# A helical minibinder against an SRPBCC family protein

The starting design is a 73-residue minibinder with three helices, set against strands, loops and a short helix of its target, an SRPBCC family protein.

Target sequence: MTDNEFTIVIDTNAPVVSSGKILISASPEKVLAILKDIPKWQDWRADIEYVKLIEQADNSVGTGTRFEWKANGLKYQSKIHTSSNHSFGWTGKTIGAFAIHNWSVDPNGQRTEVKVSESLSGFAINLMRRKMNRELPDLINKDLMELKYRCEK

Starting design: MSEIDELIELFRRALVPQIDDLERKIREYEYMAEELGMDVEDQLEFLRESLAFAKDPELFRANMREKIEEILQ

Computed backbone of the complex, before any changes:
């Protein structure tokens, strides 16, 4: 990923940073459409209890859209910082934790290569650094697999 | 005394030593926003909230209790 694809880049100095990738048998346009449909995330992401959009100027989901979501018992306040033809990124925050999520898609023959990077910082993350560094790669792989499954149905 | 109070104290003890680092990061992000024109308002808000919690034990306790109780529901 290049810096000019994302308004907010991954914090490489964060105590927890991880990335992953997967090949999906669907068009890049379909993969992004499913990923960007934030209100539907709870339909295919198993760890999400709910997602709701917060006060939008024009009912569209795009750069600047804020949303609240609850995953694994924690509520996050999030804002989309990047939404383009091949990139989608948001920030998430809760007490003690700040996350940057950057997703991109690229054609790869008849399939799509999806890449995700994530950084976590904040005082709660500092306290749980070892646990989160051990667990985040698996959480990223789960997110990628769930997107793949949803796209290939 | 309670498990909630013990957890809050654990987070408070982890946060207070970070005050100097938080102040440094806030100055860096203020520079990015003010001098480089970067959109870092969410990062600044988060850092400033963290610093306020580190400097005000009553504010920290109130906000952490509310959050923990929300999680346990």
């Amino acid at each position: 990923m290049t810096d000019n694809e994302f308004t907010i880049v991954i914090d490489t100095n964060a105590p927890v940073v991880s990335s992953g990738k997967i090949l999906i048998s669907a068009s890049p346009e379909k993969v992004l459409a499913i990923l960007k449909d934030i209100p539907k995330w709870q339909d295919w992401r198993a760890d999400i209890e709910y997602v709701k959009l917060i006060e939008q100027a024009d009912n569209s989901v795009g750069t600047g859209t804020r949303f609240e979501w609850k995953a694994n018992g924690l509520k996050y306040q999030s804002k989309i910082h990047t939404s383009s033809n091949h990139s989608f990124g948001w920030t998430g925050k809760t007490i003690g934790a700040f996350a940057i999520h950057n997703w991109s898609v690229d054609p790869n023959g008849q399939r799509t290569e999806v890449k995700v990077s994530e950084s976590l910082s904040g005082f709660a993350i500092n306290l749980m650094r070892r646990k989160m560094n051990r667990e985040l790669p698996d959480l990223i792989n789960k997110d990628l697999m769930e997107l793949k499954y949803r796209c290939e149905k | 005394m309670s498990e909630i109070d013990e957890l809050i104290e654990l987070f408070r003890r982890a946060l207070v030593p970070q005050i100097d680092d938080l102040e440094r990061k806030i100055r860096e992000y203020e520079y990015m926003a003010e001098e480089l024109g970067m959109d870092v308002e969410d990062q600044l808000e988060f850092l400033r909230e963290s610093l306020a919690f580190a400097k005000d034990p009553e504010l920290f306790r109130a906000n952490m209790r509310e959050k923990i109780e929300e999680i346990l529901q």

Binder helix 1 lies against target F123, A124 and L127. Helix 2 rests F46 on the surface around target F98, while nearby acidic residues pair with target R66, K79 and K93. Helix 3 reaches target L74, I95 and F123.

Every structure and binding effect described here is computed rather than measured. Each round makes replacements in the binder and is compared with the reference, the best design so far.

## Round 1: L47N

L47, in helix 2, has no lasting contact with the target. With asparagine there, the design is expected to be a stronger binder and becomes the reference. N47 makes no stable contact either, so the interface does not explain the gain.

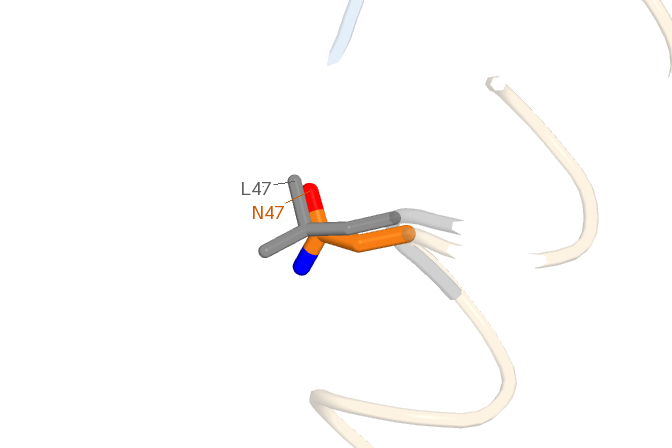
L47N, with no target residue near enough to draw; close-ups show the old side chain in gray, the new in orange and target residues in blue. Throughout, dashed lines are the polar contacts of just the one model drawn; the discussion ignores those that don't recur across predictions.

## Round 2: V16I and D42E

V16 in helix 1 is off the interface. D42 in helix 2 pairs with target R66 and K93, hydrogen-bonds to T91 and touches K79 and F98. The variant is expected to bind more strongly, and both replacements stay.

I16 remains off the interface. E42 keeps target K79, T91 and F98 but loses the salt bridges, as do binder D39 and E41. Binder Q18 settles against target N126, and S50 against F123. Better packing may outweigh the lost pairs.

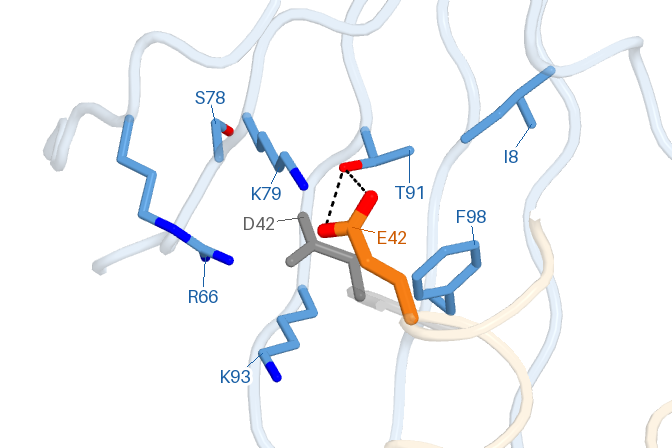
D42E among target R66, K79, T91, K93 and F98.

## Round 3: S50I

S50 in helix 2 lies against target F123. Isoleucine is expected to make a much weaker binder and is dropped. I50 still meets F123, but binder F11 loses target A124 and binder E45 loses target K93. The branched side chain probably crowds this spot.

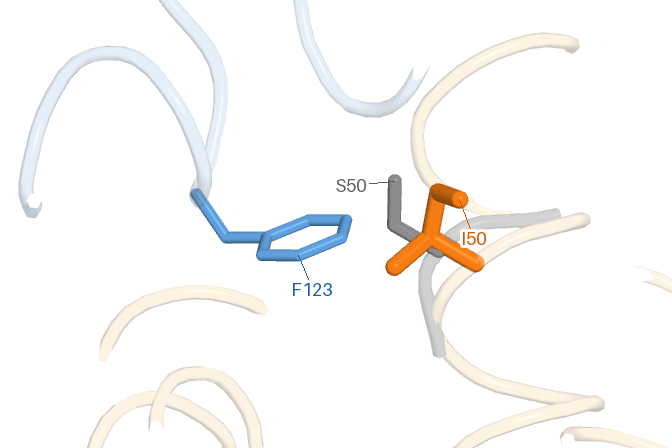
S50I beside target F123.

## Round 4: E45K and K67L

E45 in helix 2 pairs with target K93, and K67 in helix 3 touches target I95. A stronger binder is expected, and this becomes the reference.

L67 keeps I95, plausibly a better partner for leucine than for lysine. K45 puts a positive charge near target R66, which seems unhelpful. However, binder E41 regains target K79, and E42 trades T91 for R66. Neither replacement can be credited alone.

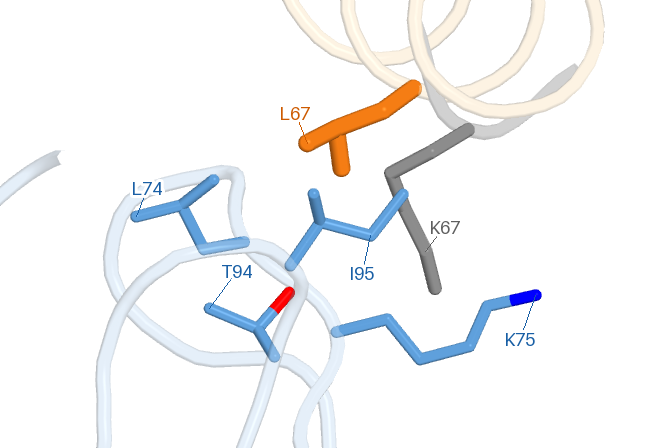
K67L with target L74, K75, T94 and I95.

## Round 5: F11Y and E42G

F11 in helix 1 contacts target F123, A124 and L127; E42 pairs with target R66 and touches K79 and F98. The variant is expected to be a far weaker binder and is discarded.

It cannot be placed reliably on the target. Glycine removes the acidic side chain and may loosen helix 2, while tyrosine brings a hydroxyl to a nonpolar patch.

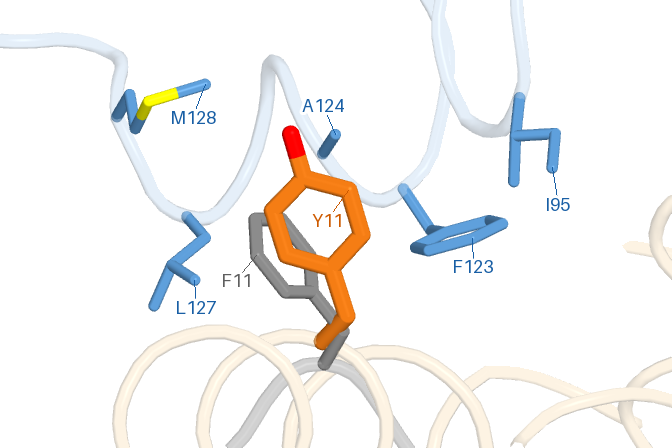
F11Y with target I95, F123, A124, L127 and M128.

## Round 6: L72F

L72, near the end of helix 3, holds no target contact. Expected binding is essentially unchanged, and the reference stands. F72 also stays clear of the target, which likely explains the indifference.

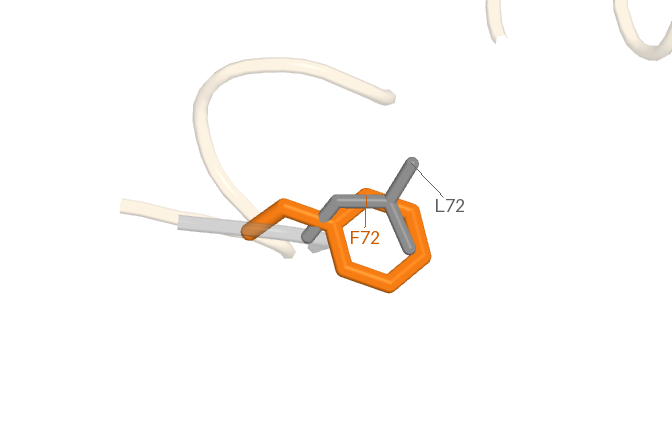
L72F, with no target residue within drawing range.

## Round 7: L10M and F60Y

L10 in helix 1 touches target L127, and F60 in helix 3 touches target F123. The pair is expected to give a weaker binder and is not kept. M10 retains L127, but Y60 only grazes F123. That loosened aromatic contact may be the cost, despite a new salt bridge from binder E49 to target K93.

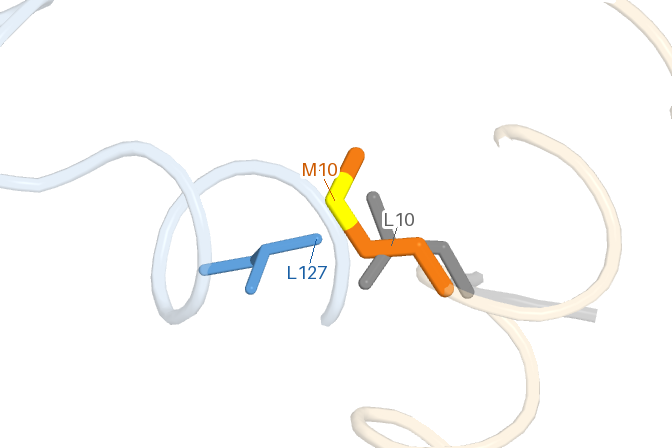
L10M next to target L127.

## Round 8: E41R and E70D

E41 in helix 2 pairs with target K79, and E70 in helix 3 with target K70 and K75. The variant is expected to bind about equally well, leaving the reference in place.

R41 loses touch with the target. D70 keeps K75 and holds K70 through a backbone hydrogen bond. Binder E42 exchanges target R66 for T91, and E49 pairs with K93, so these polar contacts appear able to compensate for one another.

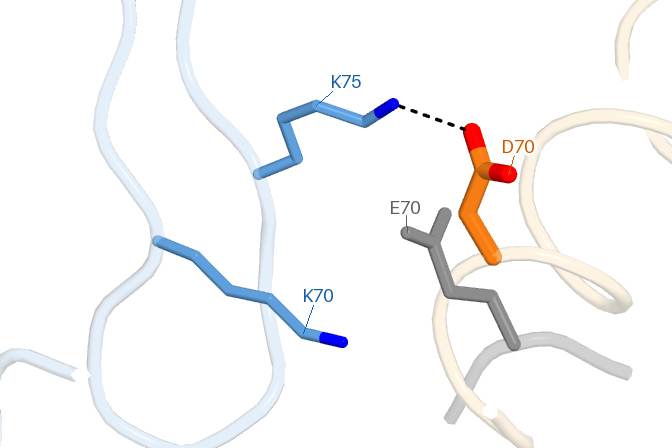
E70D with target K70 and K75.

## Round 9: F11Y and L67F

F11 sits against target F123, A124 and L127, and L67 against I95. A weaker binder is expected, so neither replacement stays.

Both new rings keep those partners, but binder A14 loses target L127, perhaps displaced by the added bulk. Since Y11 permits docking here, the removal of E42 looks the likelier cause of the large drop in round 5.

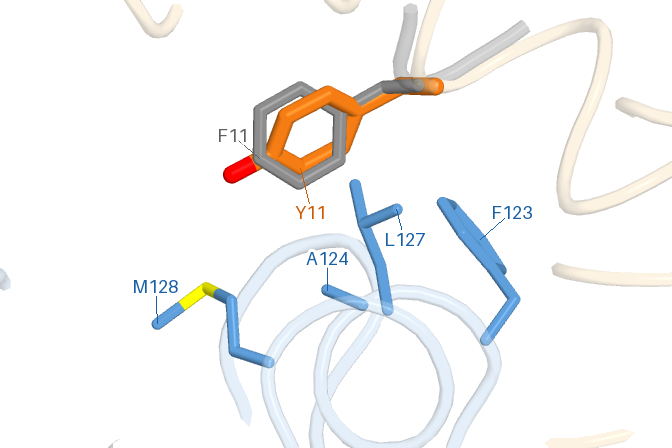
F11Y against target F123, A124, L127 and M128.

## Round 10: A14D and Q43M

A14 in helix 1 touches target L127, and Q43 in helix 2 touches target F98. Expected binding is about level, and the reference is retained. M43 adds target I8, while D14 only brushes target F123, N126 and L127, and binder Q18 leaves F123. Gains and losses may cancel.

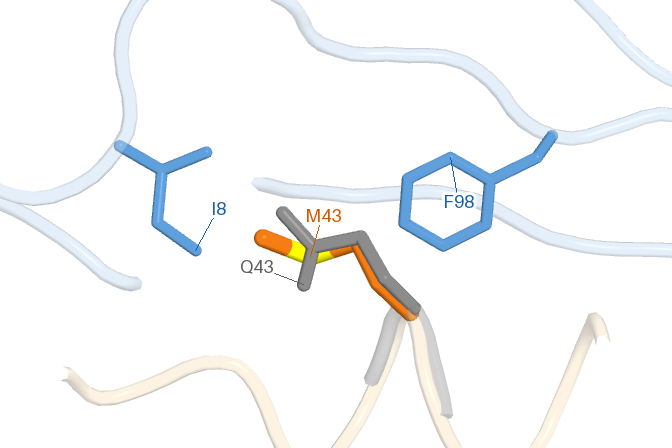
Q43M with target I8 and F98.

## Round 11: I8V and Q43H

Binder I8, in helix 1, is outside the interface; Q43 contacts target F98. This variant is expected to be a stronger binder and takes over as the reference. V8 remains outside, while H43 spans target I8 and F98. The ring may cover this nonpolar patch better, though V8 could contribute indirectly.

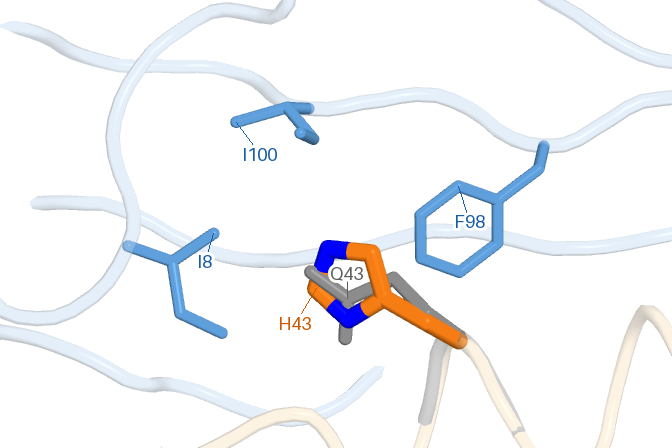
Q43H with target I8, F98 and I100.

## Round 12: L15M and E70F

L15 in helix 1 touches target F123, and binder E70 pairs with target K70 and K75. The result is expected to be a weaker binder and is set aside.

M15 keeps F123, while F70 gives up the salt bridges for target N72 and L74. Binder L10 loses target L127, and F11 loses F123 and A124. New contacts from binder F53 and I71 apparently cannot offset these losses.

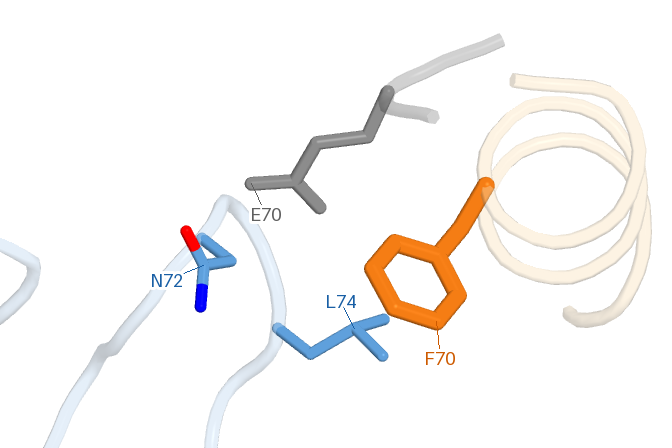
E70F with target N72 and L74, the old binder laid onto the new pose.

## Round 13: L10M and D39F

L10 contacts target L127; D39, in the loop before helix 2, contacts target T7. A much weaker binder is expected, and the reference holds. No dependable binding position emerges. Because M10 allowed docking in round 7, suspicion falls on the bulky F39 replacing a small acidic loop residue.

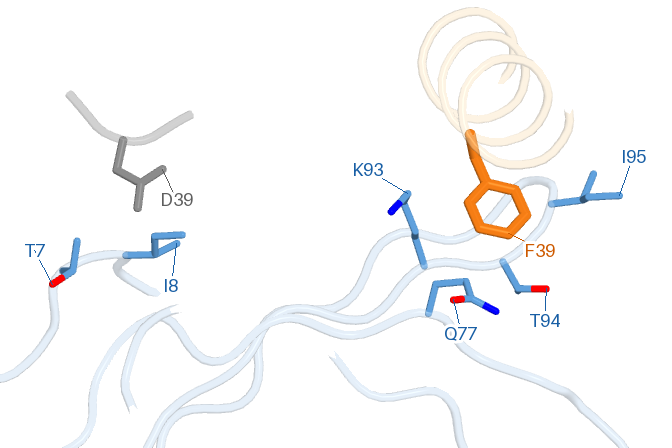
D39F near target T7, I8 and Q77, the variant laid onto the earlier design's pose.

## Round 14: K45E and I71V

K45 sits near the like-charged target R66, and I71 in helix 3 touches target L74. The design is expected to be a stronger binder, and both replacements carry forward.

E45 pairs with target R66 and K93, and V71 keeps L74. Binder E42 regains target T91, while Q18 loses its hydrogen bond to N126. Turning repulsion into attraction is the likeliest benefit, although it is not tested alone.

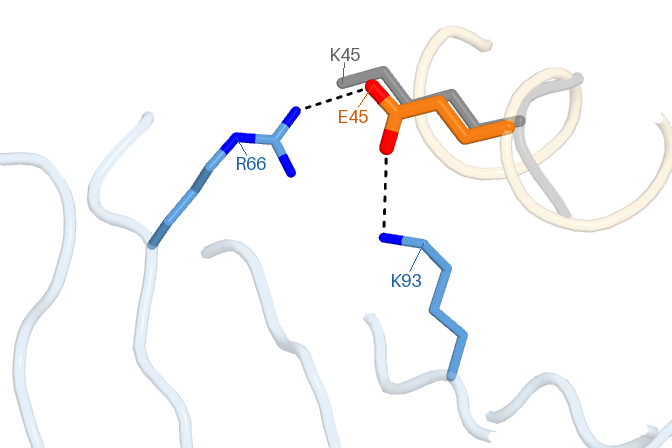
K45E with target R66 and K93.

## Round 15: E45W and M64I

E45 bridges target R66 and K93, and M64 in helix 3 touches target I95. Together, the replacements are expected to yield a far weaker binder and are rejected.

W45 merely rests against K93, and I64 moves from I95 to target F123. Binder F11, E42 and L67 lose target M128, T91 and L74, respectively. K45 was tolerated without salt bridges, so tryptophan's bulk or the shift at position 64 probably matters too.

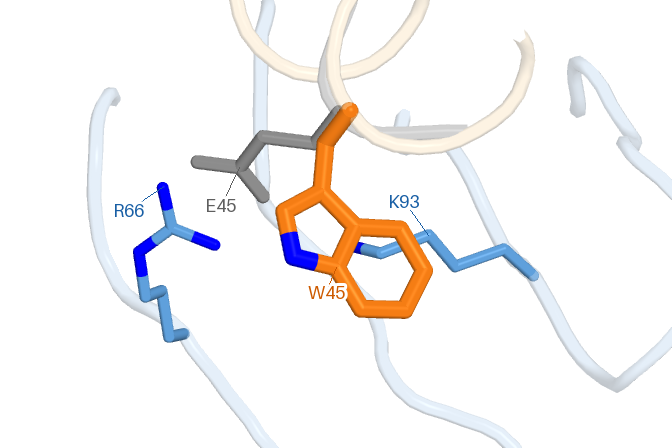
E45W with target R66 and K93.

## Round 16: Q18A and I68L

Q18 in helix 1 skims target F123 and N126; I68 in helix 3 has no persistent contact. No real change in binding is expected, and the reference stays. Neither A18 nor L68 engages the target, suggesting little was at stake.

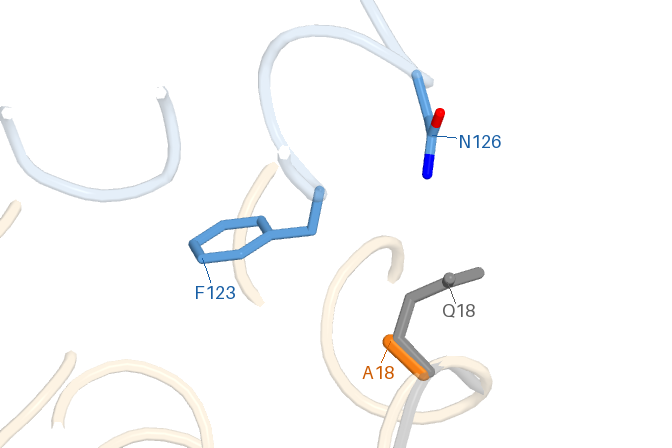
Q18A near target F123 and N126.

## Round 17: Q18A and E70D

Q18 lightly contacts target F123 and N126, and binder E70 pairs with target K70. A comparable binder is expected, so neither replacement is adopted. A18 just reaches F123, D70 grazes target K70 and G73, and binder S50 leaves F123. The lost salt bridge seems to matter little.

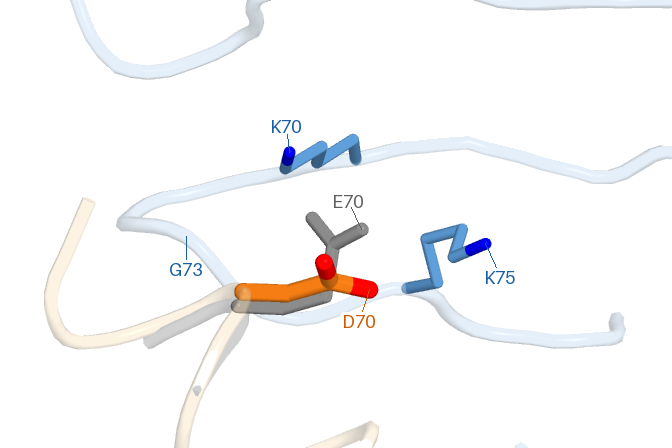
E70D with target K70, G73 and K75.

## The final design

The best design comes from round 14. It carries I8V, V16I, D42E, Q43H, L47N, K67L and I71V, with E45 restored. Its interface is predicted with confidence, and it is expected to be a much stronger binder than the start.

Final sequence: MSEIDELVELFRRALIPQIDDLERKIREYEYMAEELGMDVEEHLEFNRESLAFAKDPELFRANMRELIEEVLQ

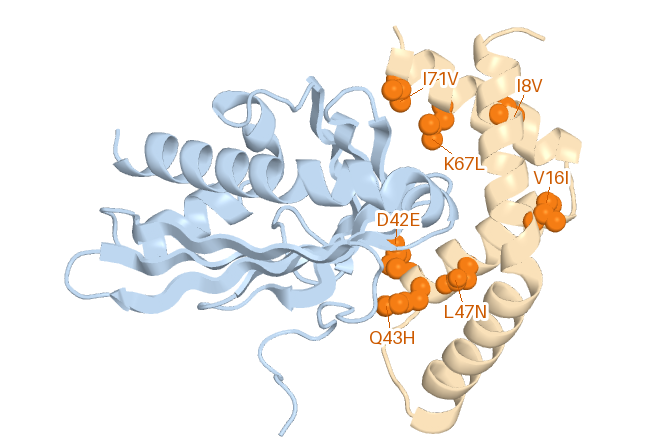
The final complex, target in pale blue and binder in pale orange, with side chains that differ from the start as orange spheres.

## What this target wants

The predictions favor close nonpolar packing around target F123 and L127, supplied by binder L10, F11, A14, L15 and F60, with a small serine at 50. Binder F53, M64, L67 and V71 cover target I95 and L74. Binder F46 and H43 lie against target F98, although F46 and F53 were never varied.

Facing the basic patch of target R66, K79 and K93, the predictions favor glutamates at binder 42 and 45. Binder positions 18, 41 and 72 look more forgiving, and 70 accepts either acid.

The clearest replacement to avoid is isoleucine at binder 50. Tyrosine at 11 or 60, glycine at 42, isoleucine at 64, methionine at 10 or 15, and bulky aromatics at 39, 45, 67 or 70 also accompany weaker predicted binding, though each was tried only alongside another replacement.